A phenylalanine on a helix of the target, a BTB domain-containing protein from Cellia, sat at the edge of a hydrophobic patch bordered by an exposed strand. The starting nanobody laid its CDR3 along that strand. None of the binders described here was made or assayed, so every structure and effect on binding is a prediction.

Target sequence: MCKGFHSLQRDGQMVDVTIAAGGKIFKAHKLVLSVCSPYFQKIFLEHPSQHPILFMTDVNSHHMAGLLDFMYSGQVNVKYEDLPNFLKVAEALQVKGLHGEVGSLPVRTRRR

Starting nanobody: QVQLVESGGGVVQPGRSLRLSCAASGSTISKFAMGWYRQAPGKQRELVASISSSGSRINYADSVKGRFTISRDNSKNTMYLQMNSLKPEDTAVYYCYALRIVEGEDGYVGLFIYWGQGTQVTVSS

This is the structural model for those sequences.
């Protein structure tokens, strides 16, 4: 993903979709979401709108924020105990690179 | 700084085979979950196959089950896709990816994804 898209997203520039999740509002680019997620692509192609507002039921705000970071930058930091739930949301939204990976990722933090 | 380079694509007749390779540099692949996506003209990129870092979990798209085999050789830092009984519908650019999980401080983990540039596979008579 081009590094410039993440800067535009963080600055709210050229955004054309609004996502409401967990009581927070996120602005994003339909093209980036569509390239990174067939789930979003299907929505935007089947329901064209200049600036859709998506209500993401059952997606909390920190999961949505983390998935946007991952889609835009290819990286994200997640609390270890939250990783299984984060990956479930990623699978439900068909985020590329995370789709089908829920049971295959090594998820282990050493006990202190 | 991790780089993935695909190779092994080409033009073949239906029913023939190809073996794609995804060679990694900049890090060992032993800690990476890896896989293949493909993108046909006018279509979105779709998952073809994935393999866990240990090699113990393997997933295939329904359209390729029984024909394609994903594997990894950590000693050569390379993942493979053996594509048998190729059909015109398999024509696409094939991209490898690698997903690294990095244990961090304070109970966090980092997820990092890397993509190759793609290799063209064309199946036509």

Residues are numbered sequentially along each chain, without an antibody numbering scheme. The binder's Gly107, Val109, Leu111 and Ile113 formed backbone hydrogen bonds with the target's Tyr80, Val78, Val76 and Gly74, respectively. Its Leu99 and Ile113 touched the phenylalanine, Phe70, while its framework met the target's Gln41 and Lys96. Each round made several replacements in the incumbent, the best binder up to that point, and was judged against it.

Round 1, I101M/L111D/F112H, was predicted to be strongly deleterious. No reliable binding arrangement emerged. The binder's Leu111 had rested against the target's Val76, Leu83 and Phe86, where burying an aspartate would probably be costly. The other replacements altered residues touching the target's Pro106 and Gln75 and may have contributed.

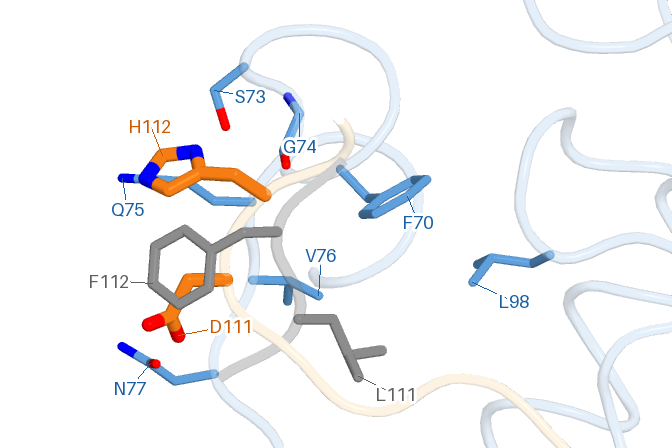
L111D/F112H overlaid on the earlier pose near the target's Phe70, Gln75 and Val76, with old side chains gray, new ones orange and target residues blue. Only one of the repeated predictions is pictured each time, with dashes for its possible hydrogen bonds; the text counts only contacts that most of the models share.

In round 2, Y97Q/E105Y/L111S was also predicted to be strongly deleterious. Again the binder could not be placed with confidence. Its Glu105 had made no steady contact, and its Tyr97 had lain against the target's Gly97. Serine at 111 carried no charge, suggesting that losing the hydrophobic side chain could be trouble enough.

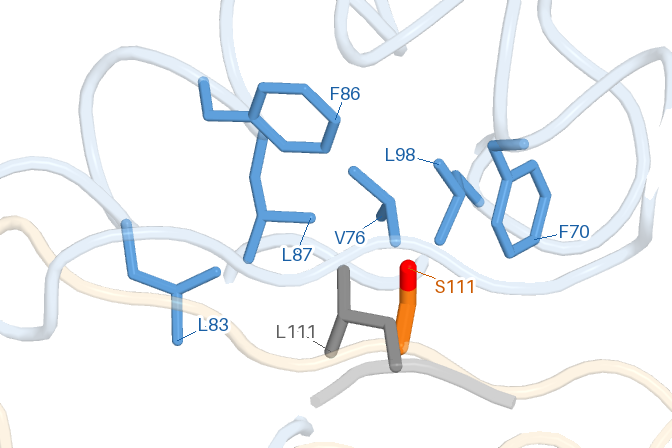
L111S overlaid on the earlier pose, beside the target's Val76, Leu83 and Phe86.

Round 3 tried S52H/L99E/G110A, with a strongly deleterious predicted effect. The binder's Leu99 had touched the target's Phe70 and Leu98, whereas glutamate lay against Val102 and Leu105 and bonded to the Gly103 backbone. The binder shifted, losing framework hydrogen bonds to the target's Gly97 and Gln41. A charge beside the hydrophobic patch plausibly outweighed the new contacts made by the binder's His52.

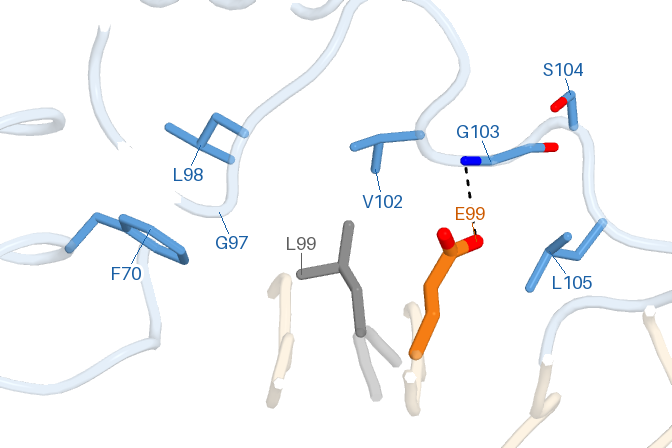
L99E among the target's Phe70, Leu98, Val102 and Leu105.

For round 4, G104L/Y108W/G110R was predicted to be beneficial. Two CDR3 glycines with little or no contact gave way to side chains that reached the target's strand: Leu104 leaned on Asn77, and Arg110 hydrogen-bonded to it while touching Gln75. The binder's Trp108 covered the target's Asn77, Val78 and Lys79, as tyrosine had. Fuller coverage of this largely polar surface may explain the gain, although no replacement was isolated. All three were carried forward in the new incumbent.

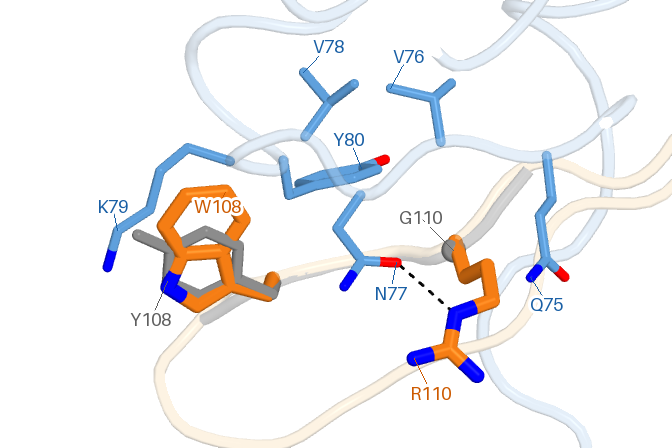
Y108W/G110R along the target's strand from Gln75 to Lys79.

A33H/S52G/L111W, in round 5, was predicted to be highly deleterious. The binder's His33 retained alanine's contact with the target's Leu105, and position 52 had contributed little. Trp111 kept the backbone pairing but reached the target's Phe70, Leu87 and Leu98, while the binder's Leu99 lost Phe70 and Leu98. The large ring may have crowded out its neighbor.

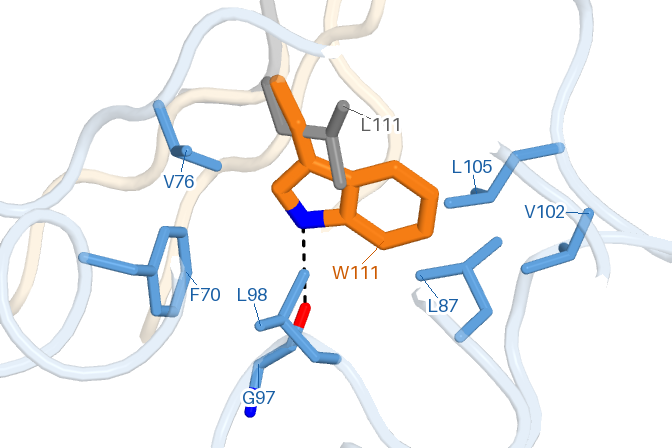
L111W beside the target's Phe70, Leu87 and Leu98.

Predictions for round 6, F32N/L104R/L111W, were strongly deleterious too. This variant had no dependable pose to interpret. Besides introducing the tryptophan, it changed the binder's Leu104, which had touched the target's Asn77, and its Phe32, which had only grazed the target.

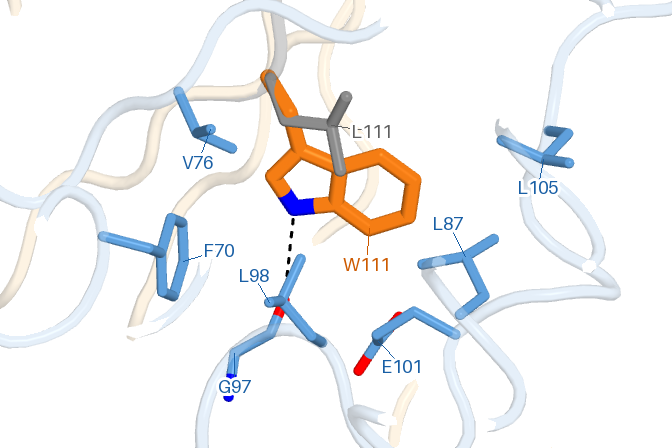
L111W with the target's Phe70, Val76 and Leu98.

Round 7 brought Y97L/I101Q/L111P, predicted to be severely deleterious. Proline has no backbone amide hydrogen, and the binder's Pro111 lost the hydrogen bonding to the target's Val76 while still touching it. The binder's Gln101 gave up isoleucine's contact with the target's Leu105, which Leu97 now reached, and the pose moved. Broken strand pairing was a likely contributor.

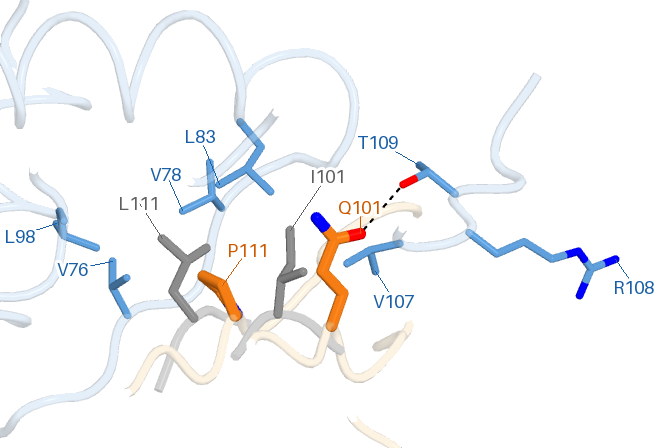
L111P/I101Q with the target's Val76, Leu83 and Val107.

A strongly deleterious effect was predicted for S50L/L99F/L111W in round 8. The binder's Leu50 could not reproduce serine's hydrogen bond to the target's Glu101. Trp111 again spread across the target's Phe70, Leu87 and Leu98, while Phe99 kept only its Val102 contact, and the binder shifted. The two enlarged side chains may have competed for limited space.

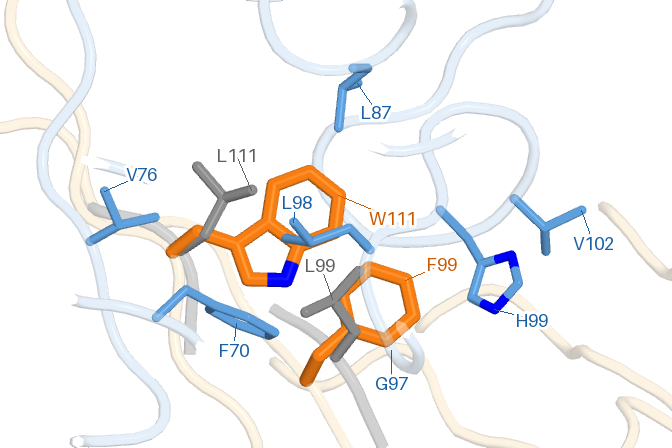
L111W/L99F near the target's Phe70, Leu98 and Val102.

Round 9, S50N/N59T/G107S, was predicted to be neutral, leaving the incumbent in place. In CDR2, Asn50 preserved a hydrogen bond to the target's Glu101, while Thr59 lost one. The binder's Ser107 paired with the target's Tyr80 just as glycine had, as expected of a bond between backbones.

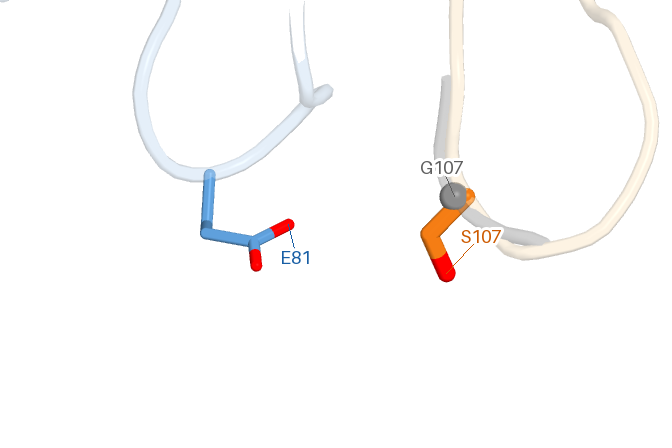
G107S near the target's Glu81.

In round 10, S52L/D106E/L111W was predicted to be very deleterious. The binder's Leu52 made no steady contact, and its Glu106 preserved the backbone hydrogen bond to the target's Lys79. Suspicion therefore fell on Trp111, which once more reached the target's Phe70 as the binder's Leu99 lost it. Extra contacts did not appear to mean a better fit.

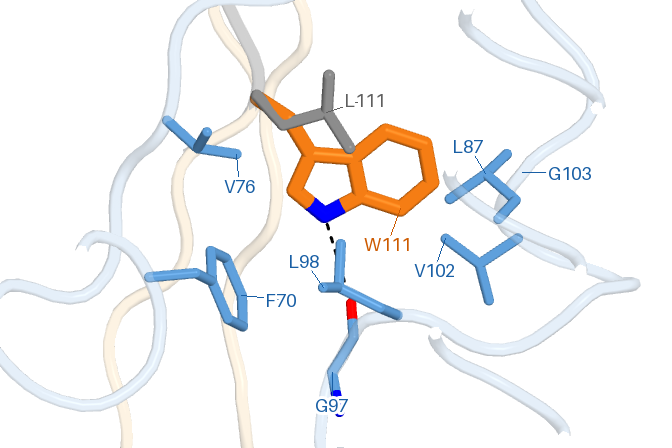
L111W among the target's Phe70, Leu87, Leu98 and Val102.

Round 11 combined S53Y/Y97F/L99W and was predicted to be strongly deleterious. The binder's Trp99 left the target's Phe70 and Leu98, lying instead against Leu105 and Val107. Its Tyr53 and Phe97 found new contacts, but the pose shifted and its Tyr37 lost the bond to the target's Gly97. Like glutamate and phenylalanine, tryptophan at 99 seemed unable to occupy leucine's place.

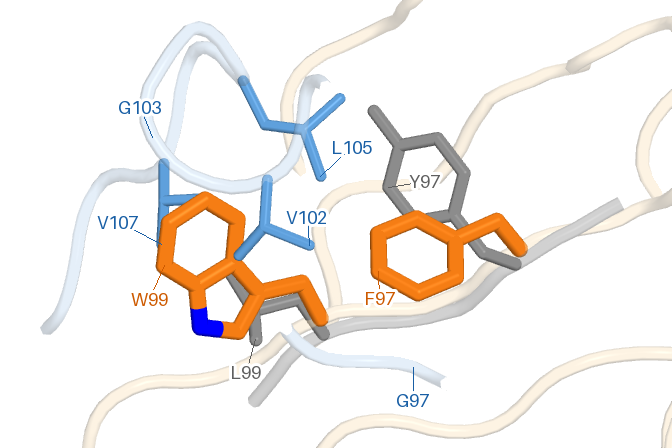
L99W/Y97F near the target's Leu105 and Val107, with the old binder overlaid on the new pose.

With D106N/R110H/L111F, round 12 was predicted to be deleterious. The binder's His110 hydrogen-bonded to the target's Gln75 and Asn77, and its Phe111 touched much of the hydrophobic patch. However, Asn106 lost the backbone bond to the target's Lys79, and the binder's Leu99 lost Val102. Aromatic crowding at 111 may have recurred, though the contacts did not settle the cause.

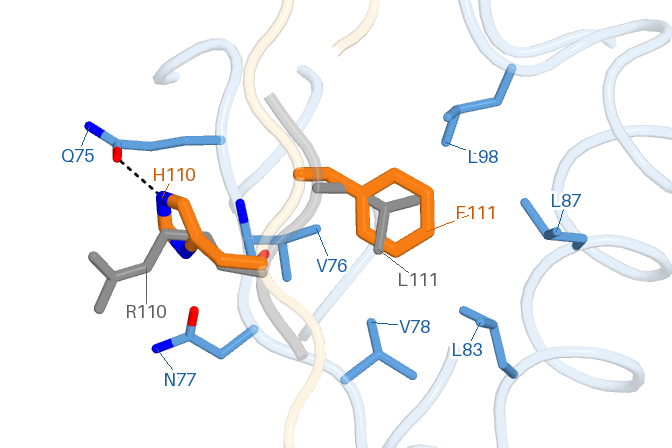
L111F/R110H with the target's Gln75, Asn77, Leu83 and Leu98.

K31Y/E103G/V109A, in round 13, had a neutral predicted effect and was not kept. The binder's Lys31 and Glu103 had only brushed the target. Its Ala109 lost valine's packing against the target's Val78 and Tyr80 but retained the backbone bond to Val78, suggesting that the main chain mattered more here.

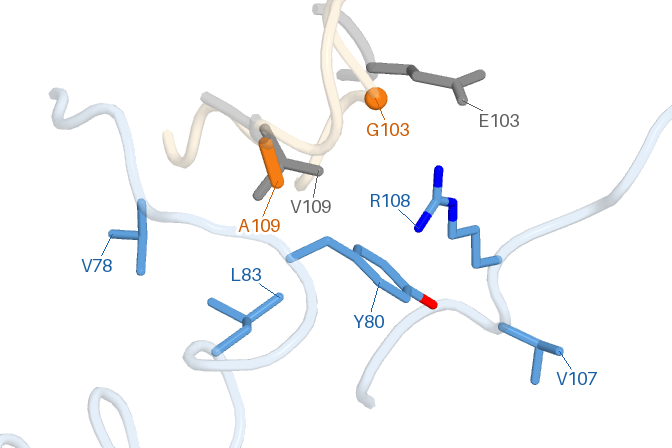
V109A/E103G with the target's Val78, Tyr80 and Arg108.

Round 14, Y97W/D106V/G107D, was predicted to be deleterious. The binder's Trp97 found no steady partner, and its Val106 lost the bond to the target's Lys79. Asp107 still paired with the target's Tyr80 but brought a negative charge near Glu81. Either the lost bond or charge repulsion could have contributed.

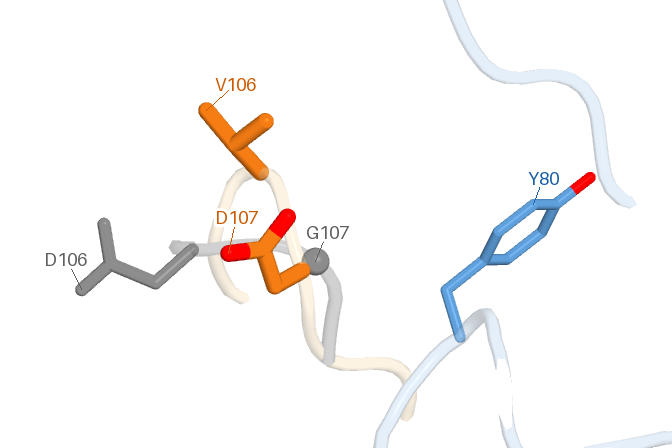
G107D/D106V beside the target's Tyr80.

Round 15 introduced G107H/L111I/F112S, which was predicted to be beneficial. The binder's Ile111 touched the target's Val76, Leu83 and Phe86, whereas the incumbent's leucine had retained only Leu83. Isoleucine matches leucine in size, and its branching favors a strand conformation, which may have suited this site. The binder's Ser112 added a hydrogen bond to the target's Gln75 that phenylalanine could not make, and its His107 added one to Glu81. This variant became the incumbent.

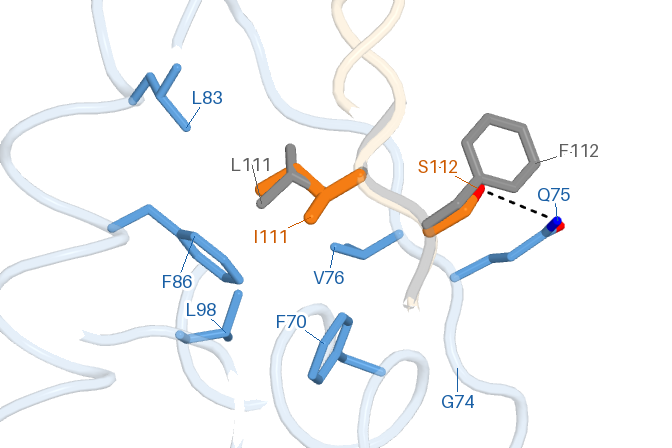
L111I/F112S with the target's Gln75, Val76, Leu83 and Phe86.

In round 16, A33R/E105P/H107G was predicted to be neutral and was set aside. Restoring glycine removed the contact with the target's Glu81 but preserved pairing with Tyr80. The binder's Arg33 gained a hydrogen bond to the target's Ser104, and position 105 remained out of contact. Either the histidine mattered little or the arginine compensated.

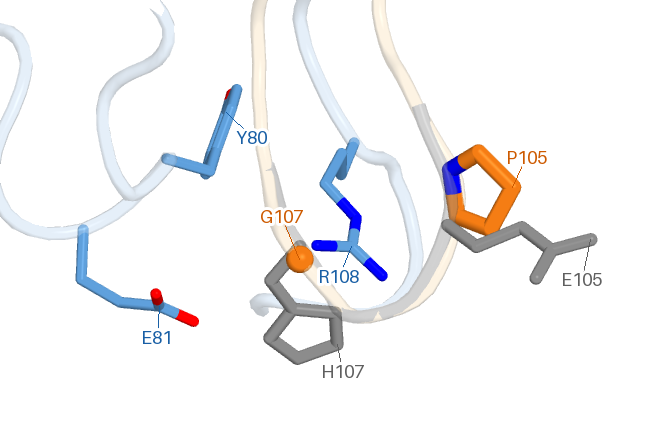
H107G/E105P with the target's Tyr80, Glu81 and Arg108.

The predicted effect of round 17, H107L/I111T/I113T, was deleterious. All three positions kept their backbone pairing, but the binder's Thr111 lost its packing against the target's Val76, Leu83 and Phe86, and the pose shifted. Thr113 still touched the target's Phe70, while Leu107 lost Glu81. Threonine is branched like isoleucine, so branching apparently could not substitute for hydrophobic bulk.

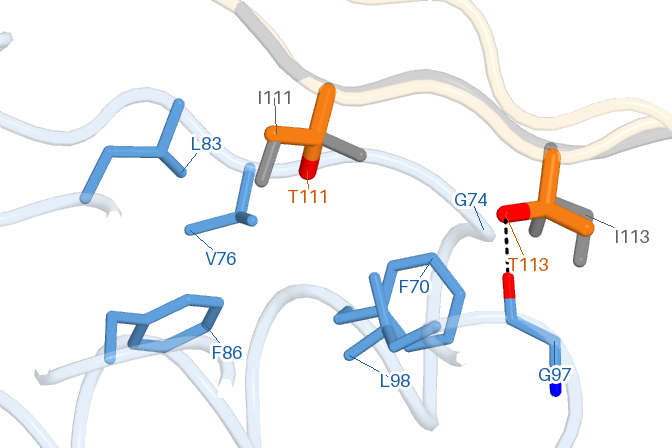
I111T/I113T with the target's Phe70, Val76, Leu83 and Phe86.

T28S/A33R/H107G was predicted to be neutral in round 18 and was not adopted. This time the binder's Arg33 formed a salt bridge with the target's Glu101 and hydrogen bonds to Gly97 and Ser104, while Ser28 stayed out of contact. Gly107 again gave up the target's Glu81. The added CDR1 interactions brought no net predicted gain.

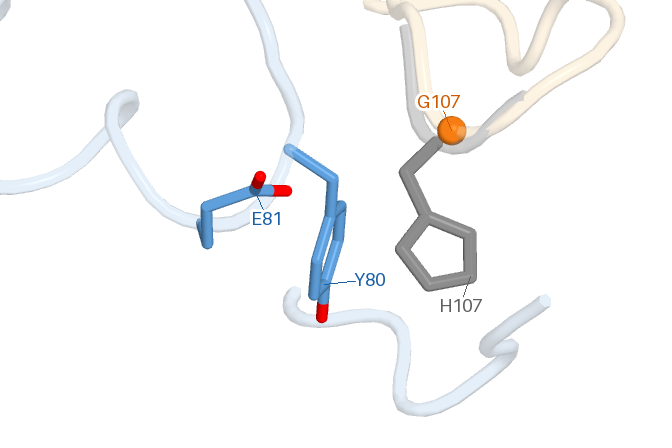
H107G beside the target's Tyr80 and Glu81.

Round 19, S52N/E103Q/H107N, was likewise predicted to be neutral, and the incumbent stood. The binder's Asn107 preserved the hydrogen bonds to the target's Tyr80 and Glu81, and its Gln103 traded packing for a hydrogen bond to Thr109. Its Asp106 lost the bond to the target's Lys79 without evident cost, weakening that explanation for rounds 12 and 14.

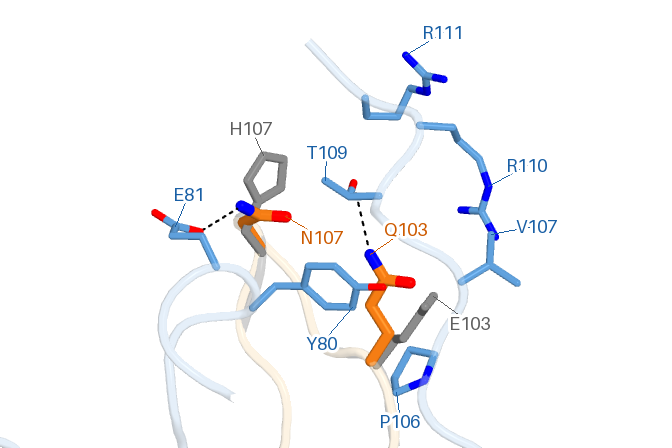
H107N/E103Q with the target's Tyr80, Glu81, Pro106 and Thr109.

The best design was the incumbent from round 15, carrying G104L/G107H/Y108W/G110R/L111I/F112S, all in CDR3. Together these were predicted to be strongly beneficial relative to the start, and the interface was modelled with confidence.

Final nanobody: QVQLVESGGGVVQPGRSLRLSCAASGSTISKFAMGWYRQAPGKQRELVASISSSGSRINYADSVKGRFTISRDNSKNTMYLQMNSLKPEDTAVYYCYALRIVELEDHWVRISIYWGQGTQVTVSS

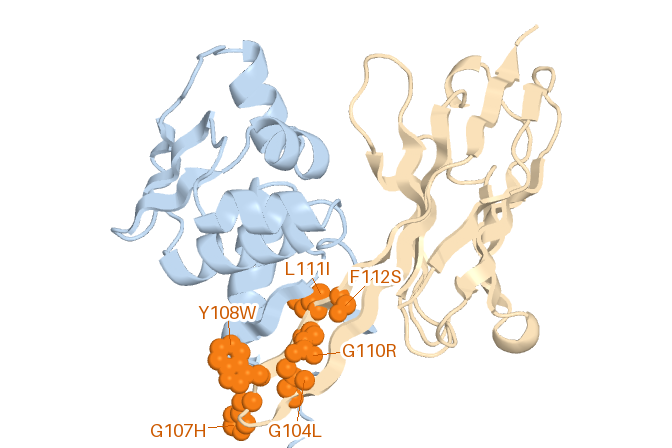
The final complex, with the target pale blue, the binder pale orange and side chains that differ from the start as orange spheres.

The predictions favored a binder whose positions 107, 109, 111 and 113 paired through their backbones with the target from Tyr80 to Gly74. Position 111 appeared the most demanding, preferring a medium aliphatic side chain against the target's Val76, Leu83 and Phe86, with isoleucine in the best design. Isoleucine at 113 covered the target's Phe70. Along the strand's polar surface, the favored combination was an aromatic residue at 108 and hydrogen-bonding side chains at 110 and 112, facing the target's Asn77 and Gln75. The binder's Tyr37 and Gln44 supplied framework hydrogen bonds that were often lost in poorer variants.

Position 107 tolerated glycine, serine, histidine and asparagine, and 109 tolerated alanine. The predictions argued against charged, polar, aromatic or proline residues at 111, against charged or aromatic replacements of the binder's Leu99, and tentatively against aspartate at 107. Because replacements always came in groups, these preferences remained inferences, best supported where a pattern recurred.